# Residue replacements in a minibinder against a DUF1902 protein

Target, a DUF1902 domain-containing protein from Alphaproteobacteria: MTREKSSSFTVTATWDAEAGVFTSQSDVPGLHVEAATFDEFVDLVRDLAPEMIADNRPDLKGPFSIHIEARRDLVLPAA

Starting minibinder, 76 residues: SSERKKLIRRMGNLLDAALPDVKEAYRKGEPGKSDLEIVKEAFKDFLRANGIDVSGYSEEDLRAFARGLLNDARAQ

Predicted complex (target, then binder):
């Protein structure tokens, strides 16, 4: 069991049905992305999160653990 | 694209800085406007107050940024 942990972040990809995109909510400072697919969303996070962390939290050293989860709510009609 | 990623990176800290103003506008509401429109206009007001030319951004980009801000305002 490791007594020290690397810095970790969580990014939630929430589906916006009206816009047809996943939108982000995260504890990565300054990270605001959207994408039509989850794969594209993950690519944007991979490309941008390290730079945003470096810009806003220069006290933190990598590597970083980034947990990405998808959230989609459905409102179903009555049968 | 590389150009869109550069825009997203530059705007990210500005979006975080705008969030308090956006949250206040969201909480107040405005009759006859959707939540997204309220947030978009609050963000545009923030940009103007900080000397940033709003006409430099497309309405599509402003709406995309507003979606993220609205999501953040609703979570808080």
């Amino acid at each position: 069991m490791t007594r020290e942990k690397s810095s970790s972040f969580t990014v939630t990809a929430t589906w916006d049905a009206e816009a047809g995109v996943f939108t982000s909510q995260s504890d990565v400072p300054g990270l605001h992305v959207e994408a039509a697919t989850f794969d594209e969303f993950v690519d944007l996070v991979r490309d941008l999160a390290p730079e945003m962390i470096a810009d806003n939290r220069p006290d933190l050293k990598g590597p970083f653990s980034i947990h990405i989860e998808a959230r989609r709510d459905l409102v179903l009609p009555a049968a | 694209s590389s150009e869109r990623k550069k825009l997203i990176r530059r705007m990210g800290n500005l979006l975080d800085a705008a969030l308090p103003d956006v949250k206040e506008a969201y909480r107040k509401g405005e009759p006859g406007k959707s939540d997204l429109e309220i947030v978009k206009e609050a963000f545009k007001d923030f940009l103007r107050a900080n000397g940033i030319d709003v006409s430099g951004y497309s309405e599509e980009d402003l709406r995309a940024f507003a979606r993220g801000l609205l999501n953040d305002a609703r979570a808080q």

The site spans a target helix, where acidic D47, E51 and D55 lie among L44, L48, M52 and N56, and a neighbouring surface of strands and loops carrying A19, G30, H32 and E34. The binder faces it with helices 1 and 3.

All structures and changes in binding described here are computed, not measured. Each variant is made from, and compared with, the best design up to that point, called the parent sequence.

## L15A

With L15A in place, the target is predicted to be engaged better than by the starting sequence. Alanine at this helix 1 position still rests against target H32, as leucine does, and binder F65 now meets that histidine too. The smaller side chain may let the rings approach each other. L15A is carried forward.

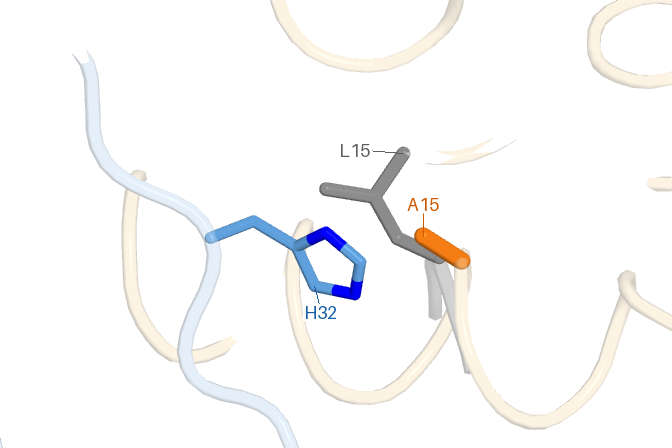
L15A beside target H32, with the old side chain in gray, the new one in orange and the target residue in blue. Throughout, dashed lines are the polar contacts of just the one model drawn; the text goes by what most predictions agree on, which may be fewer bonds.

## K5R

In the K5R variant, the binder's modelled hold on the target is essentially unchanged. Lysine in helix 1 lies against target D47 and L48, whereas arginine keeps L48, leaves D47 and forms a salt bridge with target E51. Moving the positive charge between neighbouring acids appears to be an even trade, and K5 stays.

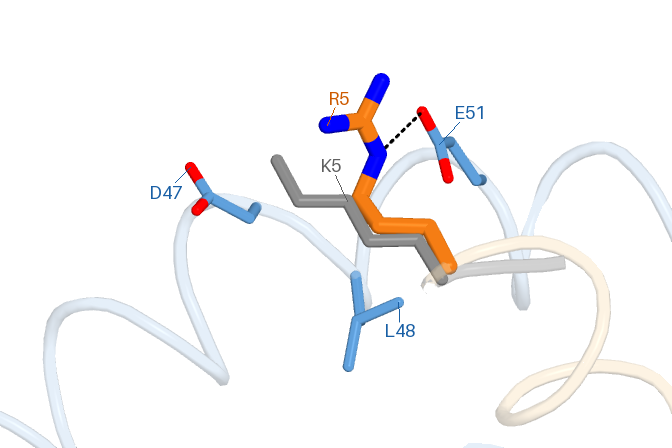
K5R with target D47, L48 and E51.

## R67L

Once R67L is made, the binder is expected to grip the target far more loosely than the parent sequence does. Leucine in helix 3 preserves arginine's contacts with target A19 and T23 but cannot form its salt bridge to target E34. This suggests that the charged tip supplies something nonpolar contact alone cannot. R67 is retained.

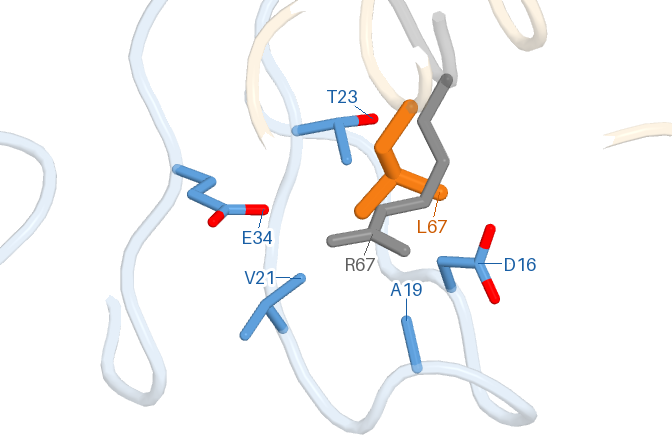
R67L with target D16, A19, V21, T23 and E34.

## R67N

With R67N in place, predicted engagement is far worse than with the parent sequence. Short, neutral asparagine only grazes target E34, giving up the salt bridge and the contacts with target A19 and T23. The binder also shifts: its A15 and D16 leave target H32, and its D16 loses the backbone of target G30. New links from binder R4 to target E40 and binder N13 to target D55 apparently do not compensate. The replacement is dropped.

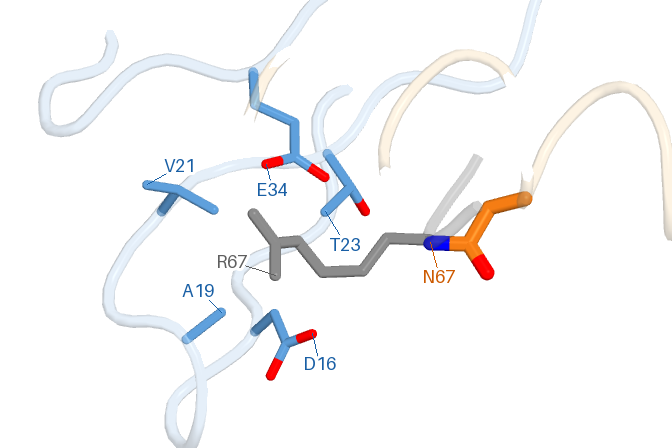
R67N with target D16, A19, V21, T23 and E34.

## R63Q

In the R63Q variant, the computed hold on the target is about the same. Neither arginine nor glutamine at this helix 3 position makes a lasting contact with the target, which fits the indifference to losing its charge. The parent sequence stands.

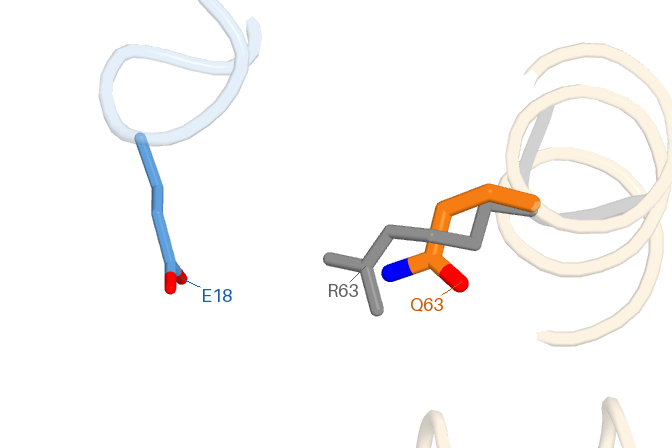
R63Q with target E18.

## R63K/G68S

Once R63K/G68S is made, the binder is predicted to grip the target more tightly than the parent sequence does. Both positions are in helix 3. Binder K63, like the arginine, has no settled partner. At binder position 68, glycine only brushes target S24 and H32, while serine hydrogen bonds to the backbone and side chain of S24 and to H32, and sits against the histidine ring. The small hydroxyl group is the likelier source of the gain, though the replacements are not tested separately. A backbone hydrogen bond from binder N71 to target Q25 is lost. Both replacements are carried forward.

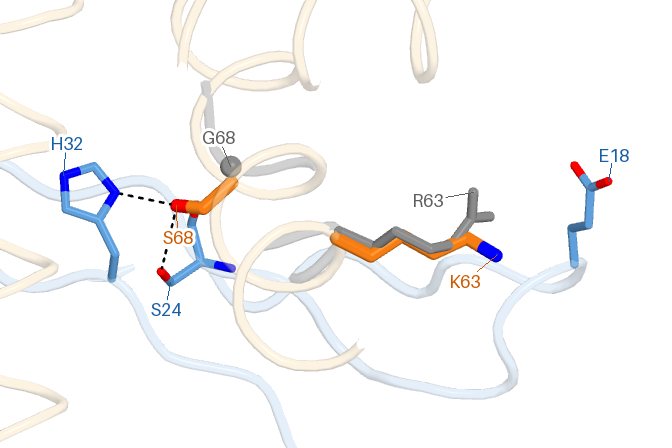
R63K/G68S with target E18, S24 and H32.

## R9V/N13L

With R9V/N13L in place, the modelled binder engages the target far worse than the parent sequence does. In helix 1, valine still touches target E51 and M52 but loses arginine's reach to L48 and its salt bridges to E51 and D55. Leucine leans on target N56 without asparagine's hydrogen bond. Binder K6 picks up target E51 and binder N71 regains target Q25, yet the lost polar pairing probably outweighs this. Neither replacement is kept.

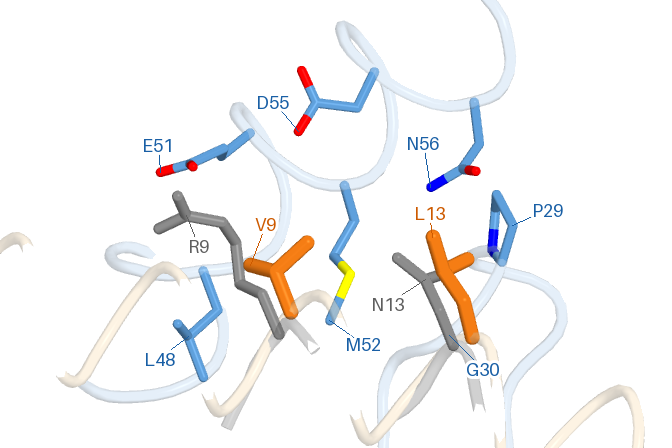
R9V/N13L with target L48, E51, M52, D55 and N56.

## R9N

In the R9N variant, the predicted hold is far weaker. Arginine stretches across target L48, E51 and M52 and pairs its charge with E51 and D55, whereas asparagine reaches only M52. Changing this position alone is thus enough for a large loss, plausibly because length and charge go together. R9 stays.

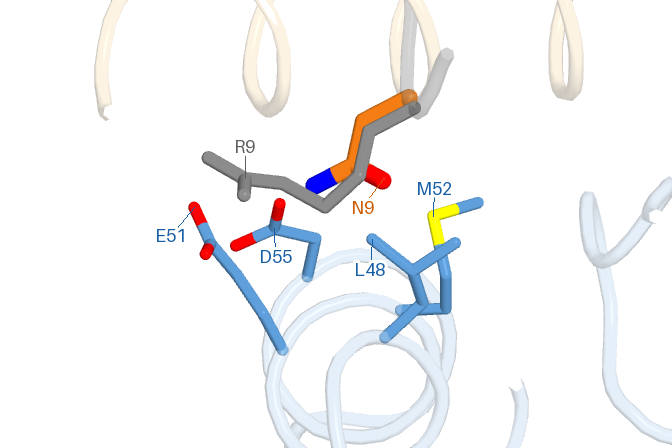
R9N with target L48, E51, M52 and D55.

## N13A

Once N13A is made, the binder is expected to grip more loosely than the parent sequence does. Alanine cannot make asparagine's hydrogen bond to target N56 and hardly reaches that residue or target G30, which likely accounts for the decline. Elsewhere, binder I8 meets target V33, and binder N71 moves its hydrogen bond from target T23 to the S24 backbone. N13 is retained.

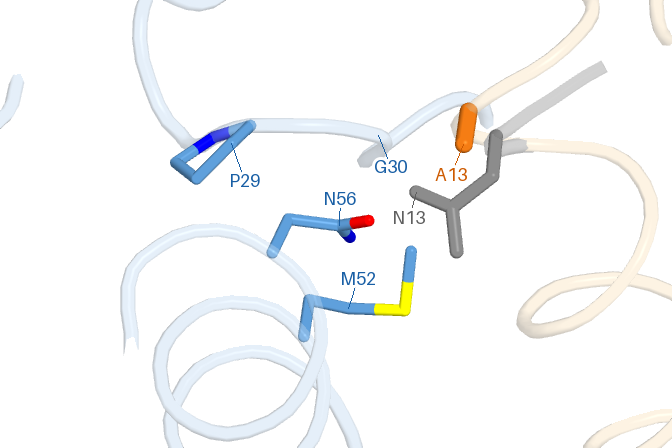
N13A with target P29, G30, M52 and N56.

## N13F

With N13F in place, computed engagement is far worse than with the parent sequence. The hydrogen bond to target N56 disappears again, and phenylalanine, for all its bulk, only skims target G30 and N56. The contacts resemble those of alanine and do not explain the larger loss. The variant is set aside.

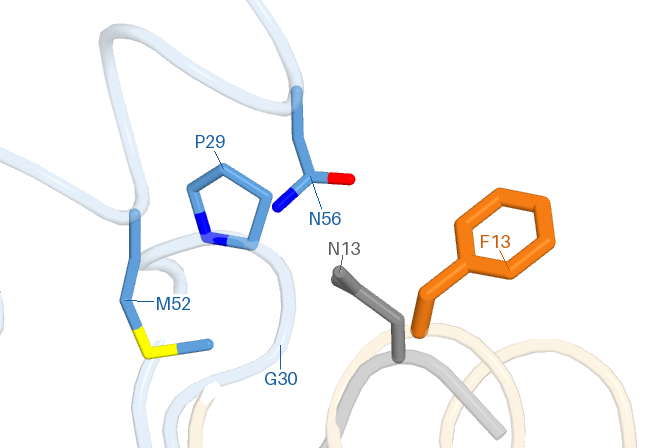
N13F with target P29, G30, M52 and N56.

## K5Y/R9Y

In the K5Y/R9Y variant, the modelled hold is far weaker. Binder Y5 still covers target D47 and L48, and binder Y9 lies along target E51, M52 and D55, hydrogen bonding to D55. The salt bridges from these positions to the target's acids are gone, however. Neutral rings seem a poor substitute for positive charge here, although the loss cannot be divided between the replacements. Neither is kept.

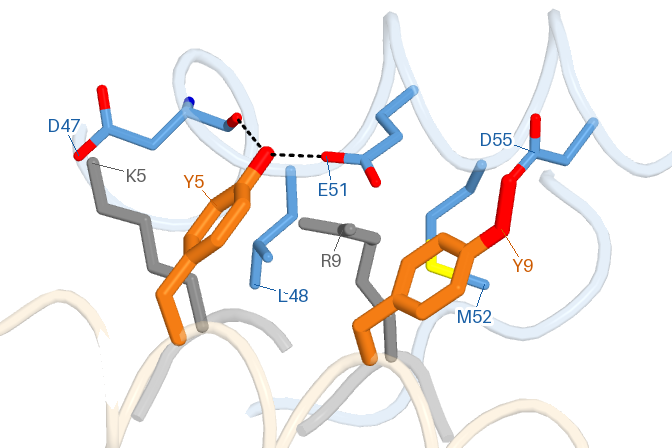
K5Y/R9Y with target D47, L48, E51, M52 and D55.

## R67N on the L15A/R63K/G68S background

Once R67N is made in this newer parent sequence, the predicted grip is again far looser. Asparagine loses the salt bridge to target E34 and the contact with A19, making only glancing contact with target D16, T23 and E34. Binder S68 also loses its hydrogen bond to the backbone of target S24, so the arginine may help seat its neighbour. R67 stays.

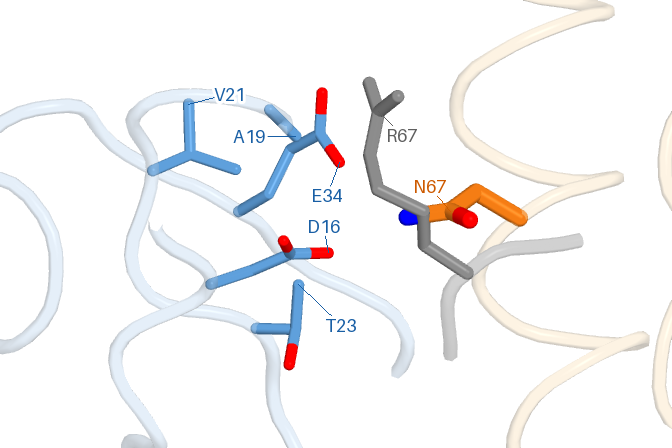
R67N with target D16, A19, V21, T23 and E34.

## L19F

With L19F in place, the target is predicted to be engaged better than by the parent sequence. Neither side chain at this helix 1 position contacts the target consistently. Binder N71 now rests on target T23 instead of hydrogen bonding to it, and binder R67 leaves T23. These changes do not clearly explain the gain, though an indirect effect on how the binder's helices sit is possible. L19F is carried forward.

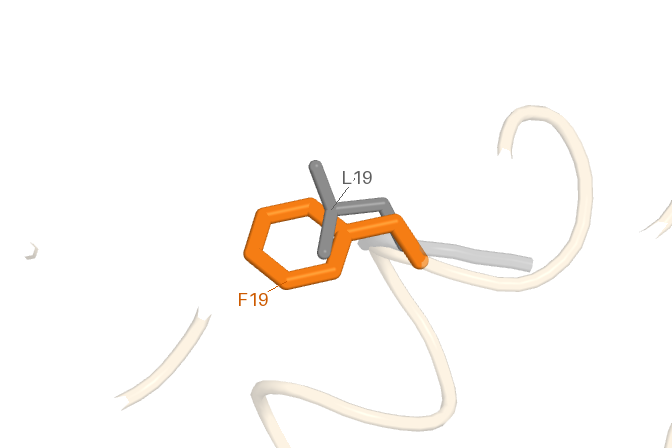
L19F, with no target residue near enough to be drawn.

## I52E

In the I52E variant, the computed hold is essentially unchanged. The position lies in a binder loop and has no regular target partner before or after, which may be why exchanging a hydrophobic side chain for an acid matters so little. I52 remains.

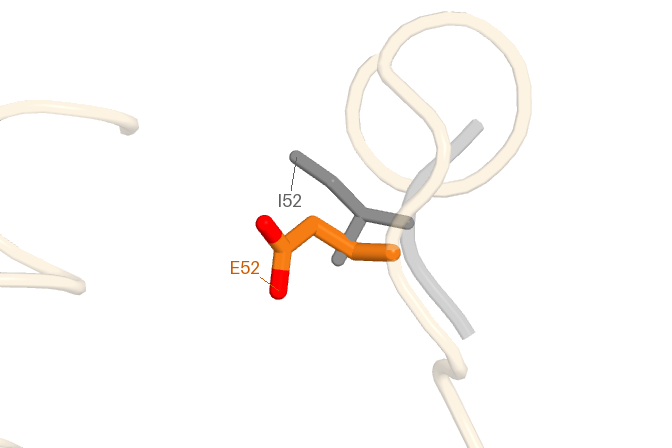
I52E, with no target residue close enough to show.

## A75V

Once A75V is made, the binder is expected to grip about as tightly as the parent sequence does. Near the end of helix 3, alanine scarcely reaches target Q25, while valine settles against it. Extra nonpolar contact with this polar residue seems to add little, and A75 stays.

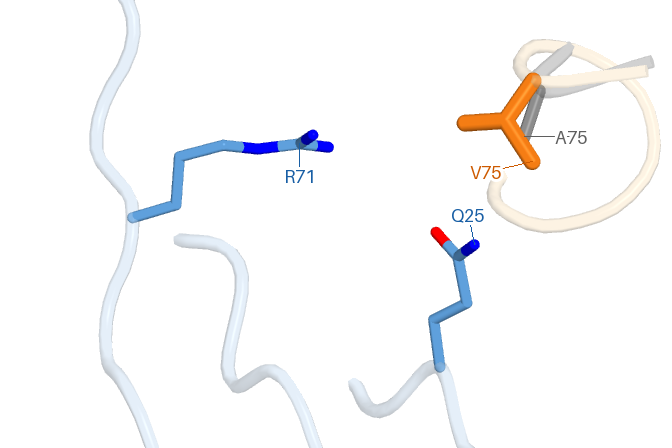
A75V with target Q25 and R71.

## S68H

With S68H in place, modelled engagement is far worse than with the parent sequence. Histidine spreads over target T23, S24, H32 and V33 and hydrogen bonds to the V33 backbone, but gives up serine's bonds to the S24 backbone and H32. Binder A15 also parts from target H32, and binder N71 from target T23. The ring is probably too large to fit without disturbing its neighbours. S68 is retained.

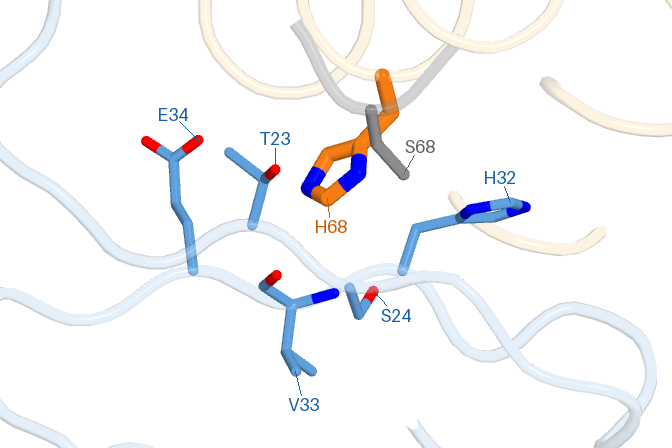
S68H with target T23, S24, H32, V33 and E34.

## R9G/N13T

In the R9G/N13T variant, the predicted hold is weaker. Glycine loses the salt bridges to target E51 and D55 and hardly meets M52, and threonine does not reproduce the hydrogen bond to target N56. Binder K5 also trades its salt bridge with target D47 for a bond to that residue's backbone. These losses fit a decline but do not explain why it is milder than for R9N in an earlier parent sequence. Neither replacement is kept.

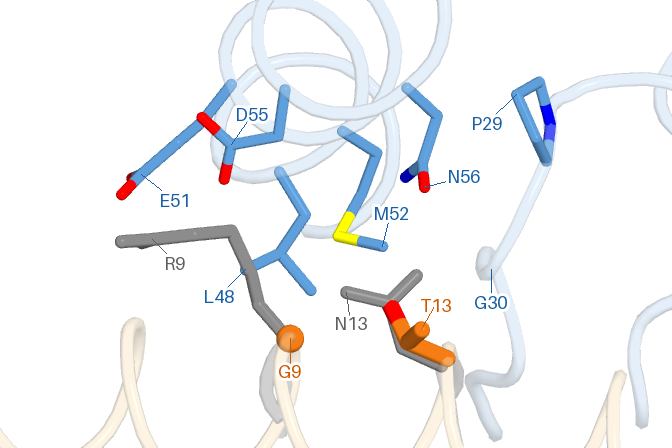
R9G/N13T with target G30, L48, E51, M52, D55 and N56.

## K5Y/A64Y

Once K5Y/A64Y is made, the binder is predicted to grip more loosely than the parent sequence does. Binder Y5 adds contact with target L44 but has only a hydrogen bond to target D47 in place of the salt bridge. In helix 3, alanine touches target E34, while Y64 also reaches target V33 and bonds to the E34 backbone. The lost charge or the added bulk could be responsible, as neither replacement is tested alone. The parent sequence stands.

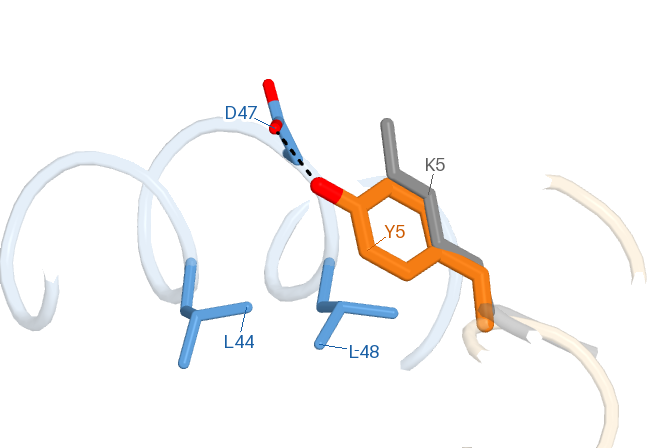
K5Y with target L44, D47 and L48.

## L15A/L19F/R63K/G68S

The best design overall carries L15A/L19F/R63K/G68S. It is predicted to bind far better than the starting sequence, and its interface is modelled with confidence.

Final sequence: SSERKKLIRRMGNLADAAFPDVKEAYRKGEPGKSDLEIVKEAFKDFLRANGIDVSGYSEEDLKAFARSLLNDARAQ

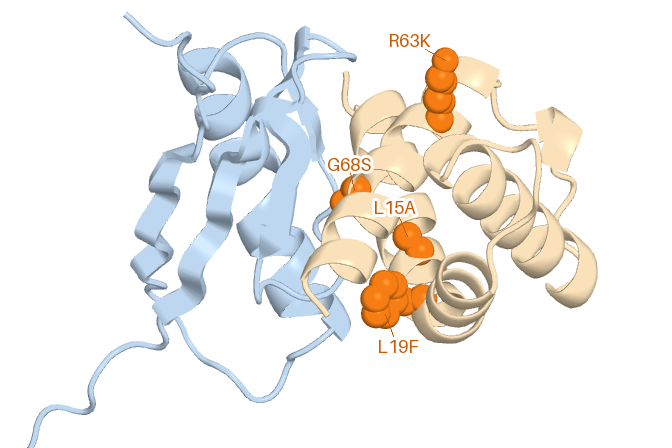
The final complex, with the target in pale blue, the binder in pale orange and the side chains that differ from the start as orange spheres.

## What the target wants from a binder

The predictions favor long, positively charged side chains opposite the target's acids, above all binder R9 against target E51 and D55, and binder R67 against target E34. Binder position 5 accepts lysine or arginine, and lies with binder I8 against target L48. Asparagine is preferred at binder position 13, where it hydrogen bonds to target N56.

Around target H32, the predictions favor small side chains: alanine at binder position 15, and serine at 68, which arrives together with K63 and also bonds to the backbone of target S24. Binder D16 and F65 complete this patch, though neither is varied. Phenylalanine is favored over leucine at binder position 19 despite having no steady partner on the target.

The changes to avoid, by these predictions, are neutral residues at binder positions 9 and 67, nonpolar ones at 13, and a bulky one such as histidine at 68. Covering more of the target brings no predicted benefit in the variants that give up its existing salt bridges or hydrogen bonds to do so.